The target is a helix-turn-helix protein from Salinispora arenicola.

Target sequence: MSEQQTYRVHMASPEQRGHDFAQLLRAGRKAKAWTQEDVIEEAGLSRSTYLRWEAGRVERPDPEQVRAVCRVLNIDPREAAVALGYLTRDEIGLGPEPPHPESPACRR

Starting nanobody, numbered sequentially along the chain: QVQLVESGGGLVQAGGSLRLSCAASGSIDGFDTMGWYRQAPGKQRELVAAIDSDGFLIYADSVKGRFTLSRDNAKNTVYLQMNSLKPEDTAVYYCNVDLKRSYWGQGTQVTVSS

Structure prediction before any mutation:
């Protein structure tokens, strides 16, 4: 039973947020044919931090470290923010407020 | 200064078991991770298993359920119990301790014959 469907339908659980971010990291790394060591070196992360993140254990990650890993793996930081539970997909799809009263969705 | 000495490698038949040991000399207080990596000929070195200072265990998918990393109470020695070994586990296994810098052992050969 997921209480998140009733109250915060767009927010992932802490365990789901770690899983989603880990999948983004793994996908970005595999797309570059990199090892975990390559990411650690290029992003300047501690080994324990990156290995925990790829294992789905992400708790209040340092935003500068998140930005660094997204940069080296070519991950859209908006996708990382959604995976980490800071934003919902609806929020990033709203984009800048339009000149008209309607709120456009910009996510493609 | 940390020196790492691996032992326990060797030749074993597929389905067999080996236990690797890595003893650290010097202080490893404040370590980030301890564990094992492996490198097969022509391949990149890859993580096998690691433990962080909180006791969180991390395993490569290819070894989950077959390999067990443990650390003794002195916390200066890590062990890798390798069960149900497969020919694809053949590699040089390296002990690693990550502190302010990475320390690596010289490696111990594990060869799994079919």
């Amino acid at each position: 039973m997921s209480e998140q469907q009733t109250y915060r339908v767009h927010m992932a659980s802490p365990e789901q947020r770690g899983h989603d971010f880990a999948q983004l990291l793994r996908a970005g790394r595999k797309a570059k044919a990199w090892t975990q060591e390559d990411v650690i070196e290029e992003a300047g992360l501690s080994r324990s931090t990156y290995l925990r993140w790829e294992a789905g254990r992400v708790e209040r990650p340092d935003p500068e470290q998140v930005r660094a890993v997204c940069r080296v793996l070519n991950i859209d930081p908006r996708e990382a923010a959604v995976a980490l539970g800071y934003l919902t997909r609806d929020e990033i799809g709203l984009g800048p407020e339009p000149p008209h009263p309607e709120s456009p969705a910009c996510r493609r | 200064q940390v020196q790492l000495v691996e032992s326990g490698g060797g030749l074993v038949q597929a389905g067999g078991s080996l236990r690797l040991s890595c003893a650290a000399s010097g202080s490893i207080d404040g370590f980030d991770t301890m564990g094992w990596y492996r490198q097969a000929p022509g391949k990149q070195r890859e993580l096998v298993a690691a433990i962080d200072s909180d006791g969180f265990l991390i395993y490569a998918d290819s070894v989950k359920g077959r390999f067990t990393l443990s650390r003794d109470n002195a916390k200066n020695t890590v062990y890798l119990q390798m069960n149900s070994l497969k020919p694809e586990d053949t590699a040089v296994y390296y002990c690693n301790v990550d502190l302010k810098r990475s320390y690596w052992g010289q490696g111990t050969q594990v060869t799994v014959s079919s």

All structures and binding effects described here are computed predictions, and none comes from an experiment.

The first trial, F56W, is predicted to impair binding relative to the starting nanobody, which serves as the reference. In the binder's CDR2, Phe56 rests against the target's Arg52, Ala55 and Arg57. Tryptophan keeps the aromatic character, but the complex can no longer be modelled reliably, perhaps because the larger ring does not fit.

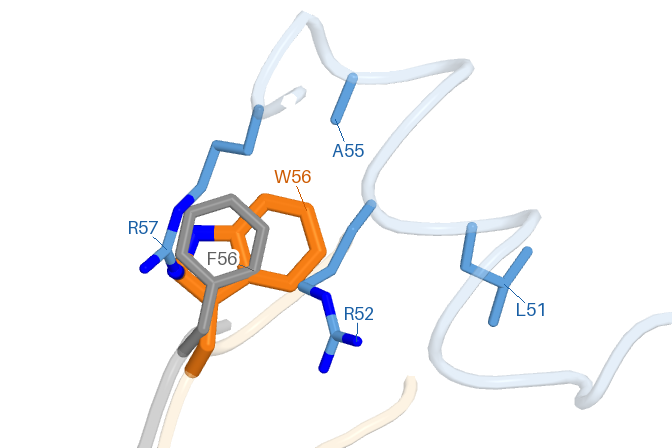
F56W near target Leu51, Arg52, Ala55 and Arg57, with the old side chain gray, the new one orange and the target's residues blue. Throughout, dashed lines are the polar contacts of just the one model drawn; a bond that most other predictions lack is treated as absent in the text.

I58R, also in CDR2, is predicted to impair binding. The binder's Ile58 makes a hydrophobic contact with Leu51 on a target helix, whereas the arginine variant has no dependable placement. A positive charge probably suits neither that leucine nor the target arginines nearby.

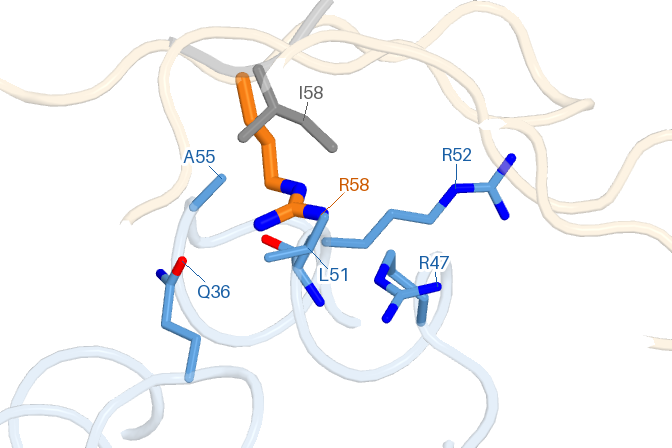
I58R laid onto the earlier design's pose, with target Gln36, Arg47, Leu51, Arg52 and Ala55.

With D29A, predicted binding is essentially unchanged. Neither aspartate nor alanine at this CDR1 position touches the target consistently, so removing the charge appears to cost nothing. The reference keeps Asp29.

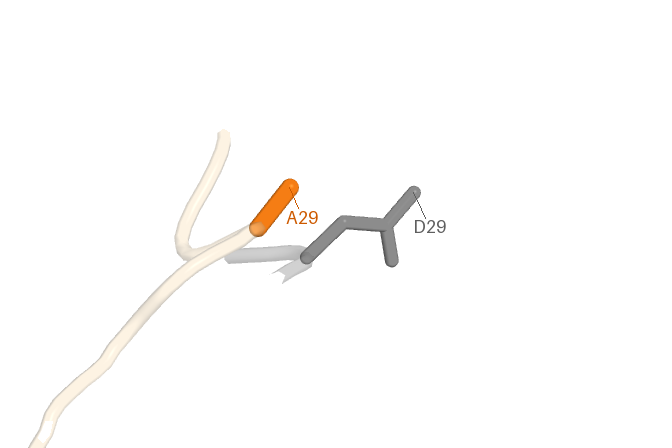
D29A, with no target residue close enough to be drawn.

S102T makes little difference to predicted binding. Ser102, in the binder's CDR3, hydrogen-bonds to the target's Arg47, while threonine only grazes it. That bond therefore seems dispensable, though nothing is gained and the serine stays.

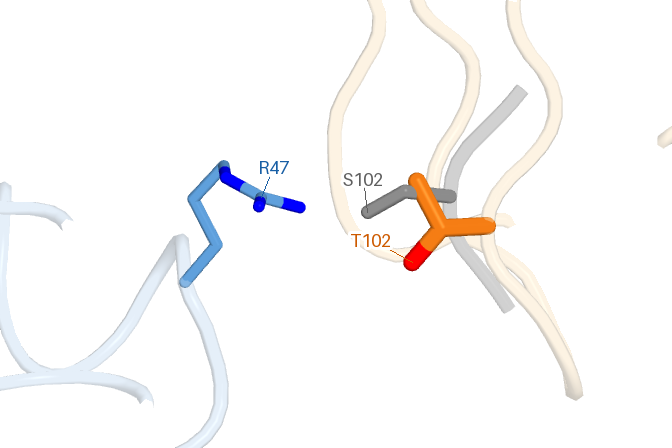
S102T beside target Arg47.

The mutation D32E is predicted to impair binding. Asp32 in CDR1 hydrogen-bonds to the backbone of the target's Arg47 and Ser48, and also engages the Ser48 side chain. Glutamate has the same charge, yet leaves the binding mode uncertain. Backbone groups cannot easily move to meet a partner, so one extra methylene may carry the carboxylate out of position.

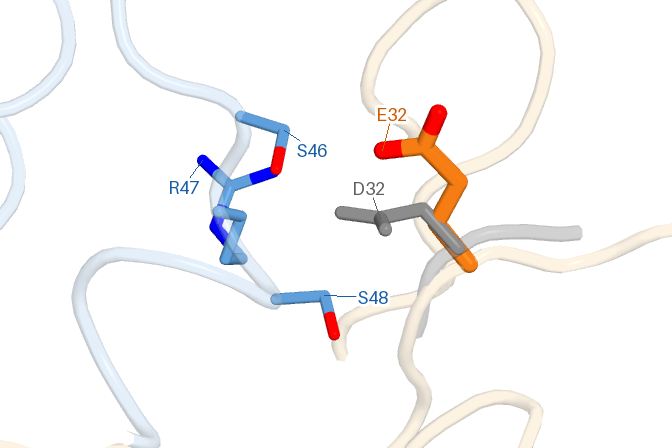
D32E with target Ser46, Arg47 and Ser48.

For F56P, the prediction is greatly impaired binding. The ring that lay against the target's Arg52, Ala55 and Arg57 is gone, and no trustworthy complex emerges. Proline offers far less surface and restricts the backbone, so it may both remove contacts and distort CDR2.

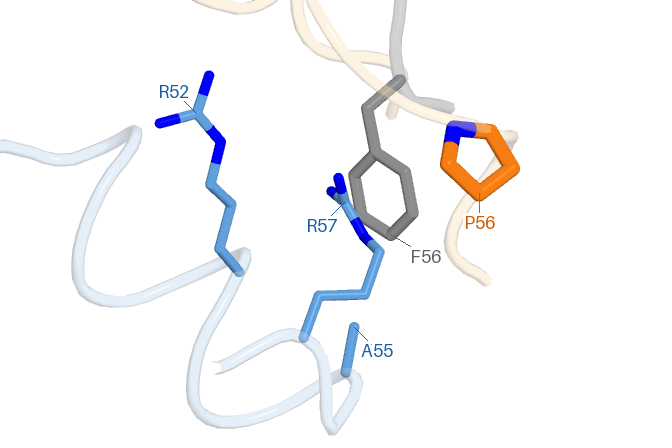
F56P with target Arg52, Ala55 and Arg57.

T33A is predicted to improve binding and becomes the reference. In CDR1, the binder's Thr33 sits against the target's Arg47 and Ser48, and alanine retains the Arg47 contact. The framework contacts shift too: target Glu37 loses its hydrogen bond from binder Tyr37, but gains a salt bridge with binder Arg45 and a contact with binder Trp104. A smaller side chain may let the nanobody settle more snugly.

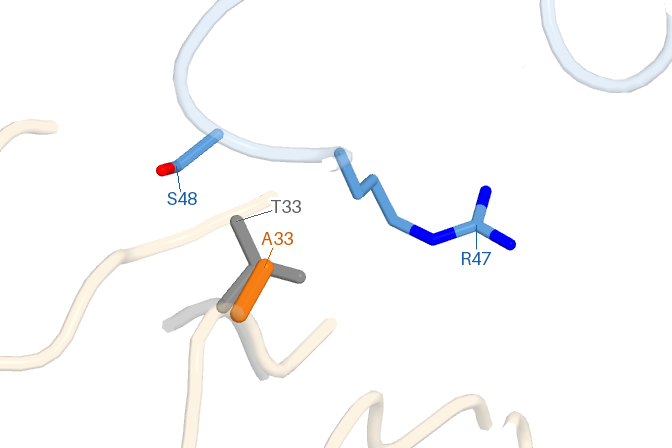
T33A beside target Arg47 and Ser48.

On this new reference, S102W is predicted to impair binding severely. The serine's hydrogen bond to target Arg47 gives way to a bulky ring, and the model finds no convincing arrangement. Since threonine was tolerated with hardly any contact, crowding is a likelier cause than the lost bond.

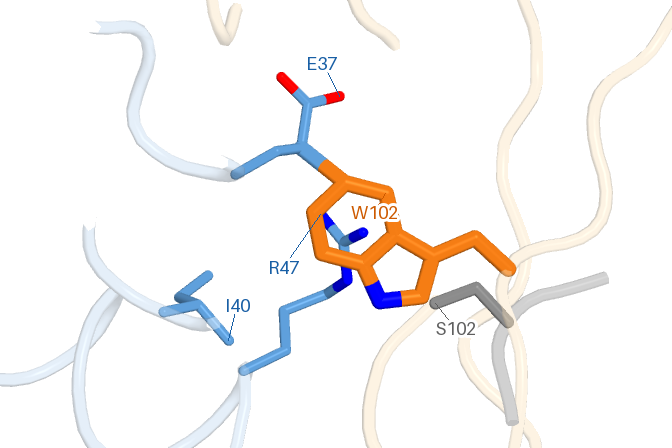
S102W with target Glu37, Ile40 and Arg47.

D52S leaves predicted binding about where it was. The binder's Asp52, in CDR2, forms a salt bridge with the target's Arg52, and serine substitutes a hydrogen bond, while binder Ile58 loses touch with that arginine. The charge here appears unnecessary, possibly because the binder's Asp54 also pairs with the same arginine. The mutation is not kept.

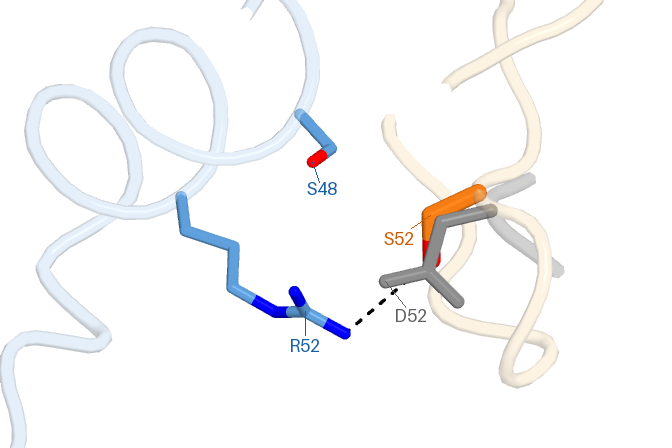
D52S with target Ser48 and Arg52.

Predicted binding holds steady with I58M. In the current reference, the binder's Ile58 touches target Leu51, Arg52 and Ala55, and methionine keeps Leu51 and Arg52 but lets go of Ala55. Together with the arginine trial, this suggests that hydrophobic character matters more here than exact shape. Ile58 remains.

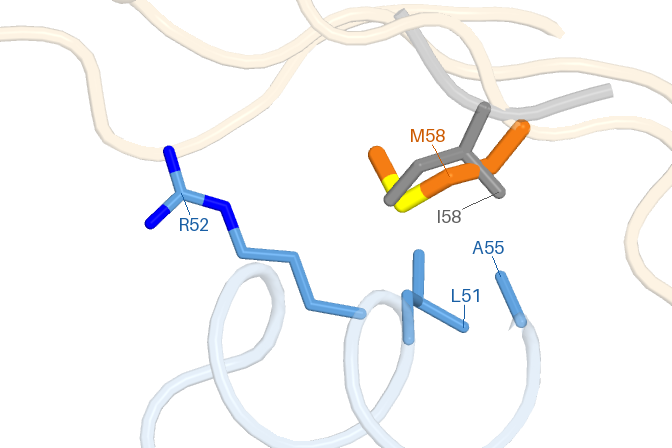
I58M with target Leu51, Arg52 and Ala55.

D52T is predicted to improve binding, and the reference becomes T33A/D52T. The aspartate's salt bridge to target Arg52 disappears, as does the contact between binder Ile58 and that arginine, and threonine nestles against target Ser48 instead. Serine gave up the same charge without benefit, so threonine's extra methyl group plausibly supplies the gain by fitting against the helix.

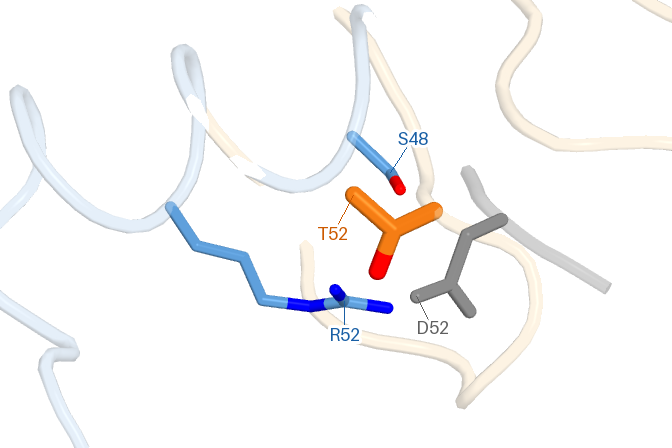
D52T with target Ser48 and Arg52.

D29S has no appreciable effect on predicted binding and is set aside. Like the aspartate and the earlier alanine, serine makes no lasting contact with the target, consistent with this part of CDR1 lying outside the interface.

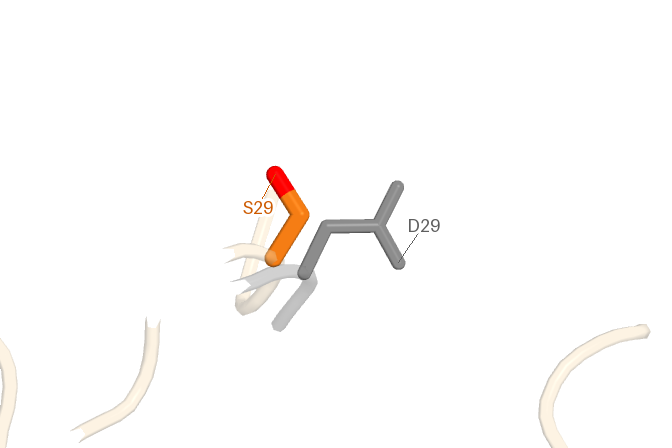
D29S, with no target residue near enough to be drawn.

A large impairment of binding is predicted for A33Q. The binder's Ala33 now lies against both Arg47 and Ser48 of the target, and with glutamine the complex cannot be placed with confidence. Glutamine could form hydrogen bonds, but there is probably too little room for it where even threonine fared worse than alanine.

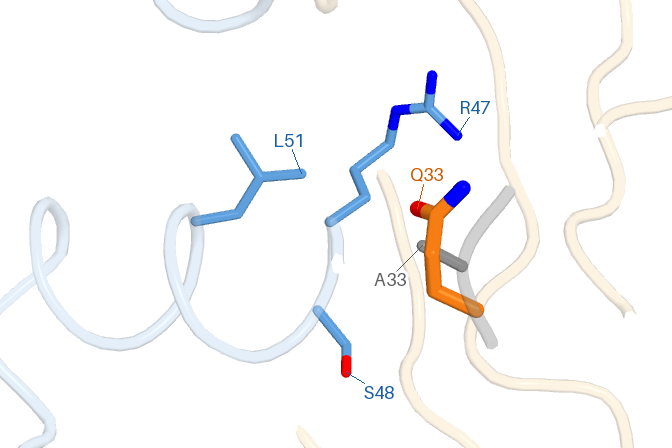
A33Q with target Arg47, Ser48 and Leu51.

F56H is predicted to impair binding. Where phenylalanine reaches target Arg52, Ala55 and Arg57, histidine holds only the loop residue Arg57, and a new contact between binder Tyr37 and target Arg47 does not make up the difference. The smaller, more polar ring seems less able to cover the alanine and the nonpolar stems of the arginines.

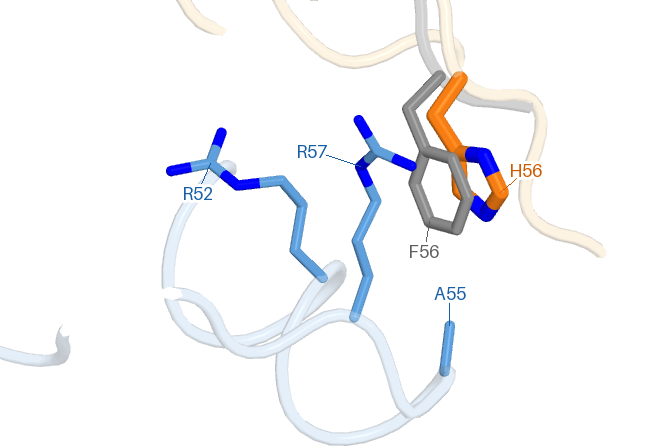
F56H with target Arg52, Ala55 and Arg57.

R101P, in CDR3, is predicted to improve binding, making T33A/D52T/R101P the reference. Neither side chain has a stable contact with the target, so the contacts do not explain the result. Proline might stiffen the loop carrying binder Asp98 and Ser102, or losing a positive charge might help near an arginine-rich surface, but both ideas are conjecture.

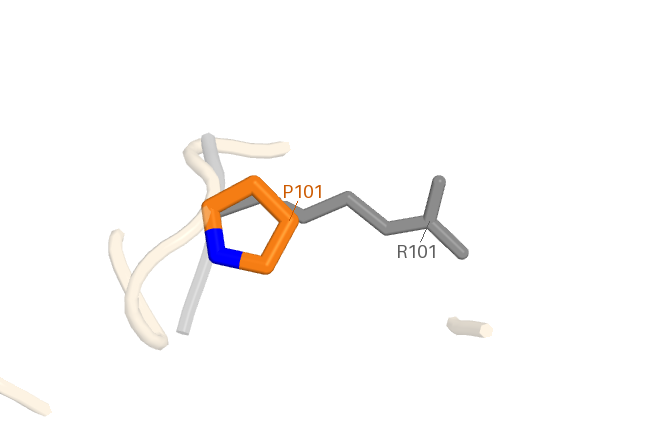
R101P, with no target residue within drawing range.

With A33Y, binding is predicted to be strongly impaired. A large aromatic ring replaces the methyl group tucked against target Arg47 and Ser48, and no reliable binding mode is found. As with glutamine, the simplest reading is a lack of space.

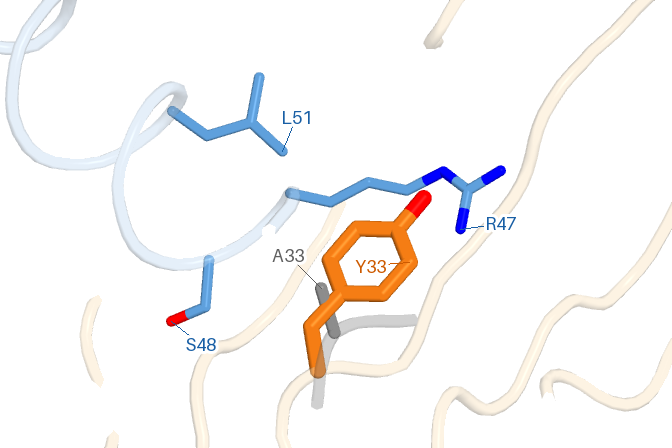
A33Y with target Arg47, Ser48 and Leu51.

D54Y is predicted to impair binding. The binder's Asp54, in CDR2, forms a salt bridge with target Arg52. With tyrosine the nanobody adopts a different pose, in which the new ring meets target Asp20, Gln23 and Ala83. Because the binder's Asp52 has already been replaced, losing this acid too may leave the arginine without a charged partner, though the added bulk could also contribute.

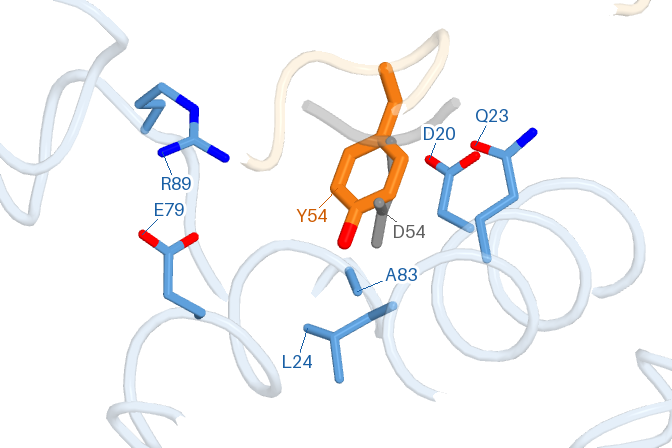
D54Y with the old binder laid onto the new pose, showing target Asp20, Gln23, Leu24, Glu79, Ala83 and Arg89.

The best design overall carries T33A/D52T/R101P. It is predicted to bind far better than the starting nanobody, and its interface is modelled with confidence.

Final sequence: QVQLVESGGGLVQAGGSLRLSCAASGSIDGFDAMGWYRQAPGKQRELVAAITSDGFLIYADSVKGRFTLSRDNAKNTVYLQMNSLKPEDTAVYYCNVDLKPSYWGQGTQVTVSS

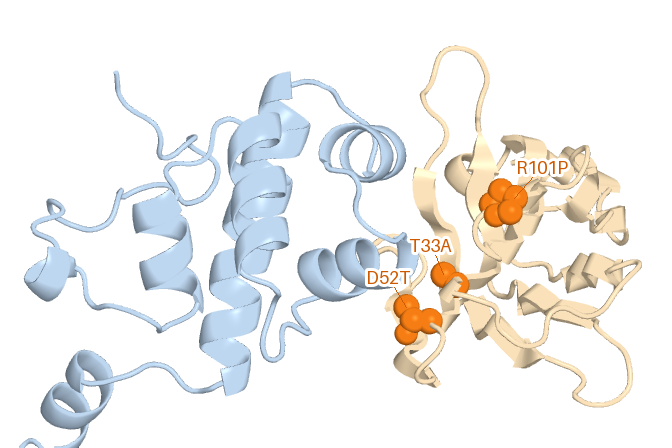
The whole final complex, with the target pale blue, the binder pale orange and the side chains that differ from the start as orange spheres.

The predictions favor a binder that fits closely around the target's Arg47 and Ser48. That calls for a short acid, aspartate, at binder position 32 to reach their backbone, a small alanine at 33, and threonine at 52 against Ser48. Target Arg47 also receives a salt bridge from binder Asp98 and hydrogen bonds from binder Tyr37 and Ser102, with threonine an acceptable alternative at 102.

Toward the target's Leu51, Arg52, Ala55 and Arg57, the preferred binder residues are aspartate at 54 to pair with Arg52, phenylalanine at 56, and a hydrophobic isoleucine or methionine at 58. The framework contributes as well: binder Tyr37, Arg45 and Trp104 meet target Glu37, and binder Gln44 meets the loop at target Ala33 and Thr35. These framework residues and Asp98 were never mutated, so their importance is inferred from contacts alone. Away from the direct contacts, proline is favored at binder position 101, while 29 accepts alanine or serine.

The changes to avoid in the binder, according to these predictions, are added bulk at 33 or a large ring at 102, a longer acid at 32, arginine at 58, tyrosine in place of the acid at 54, and tryptophan, histidine or proline in place of Phe56.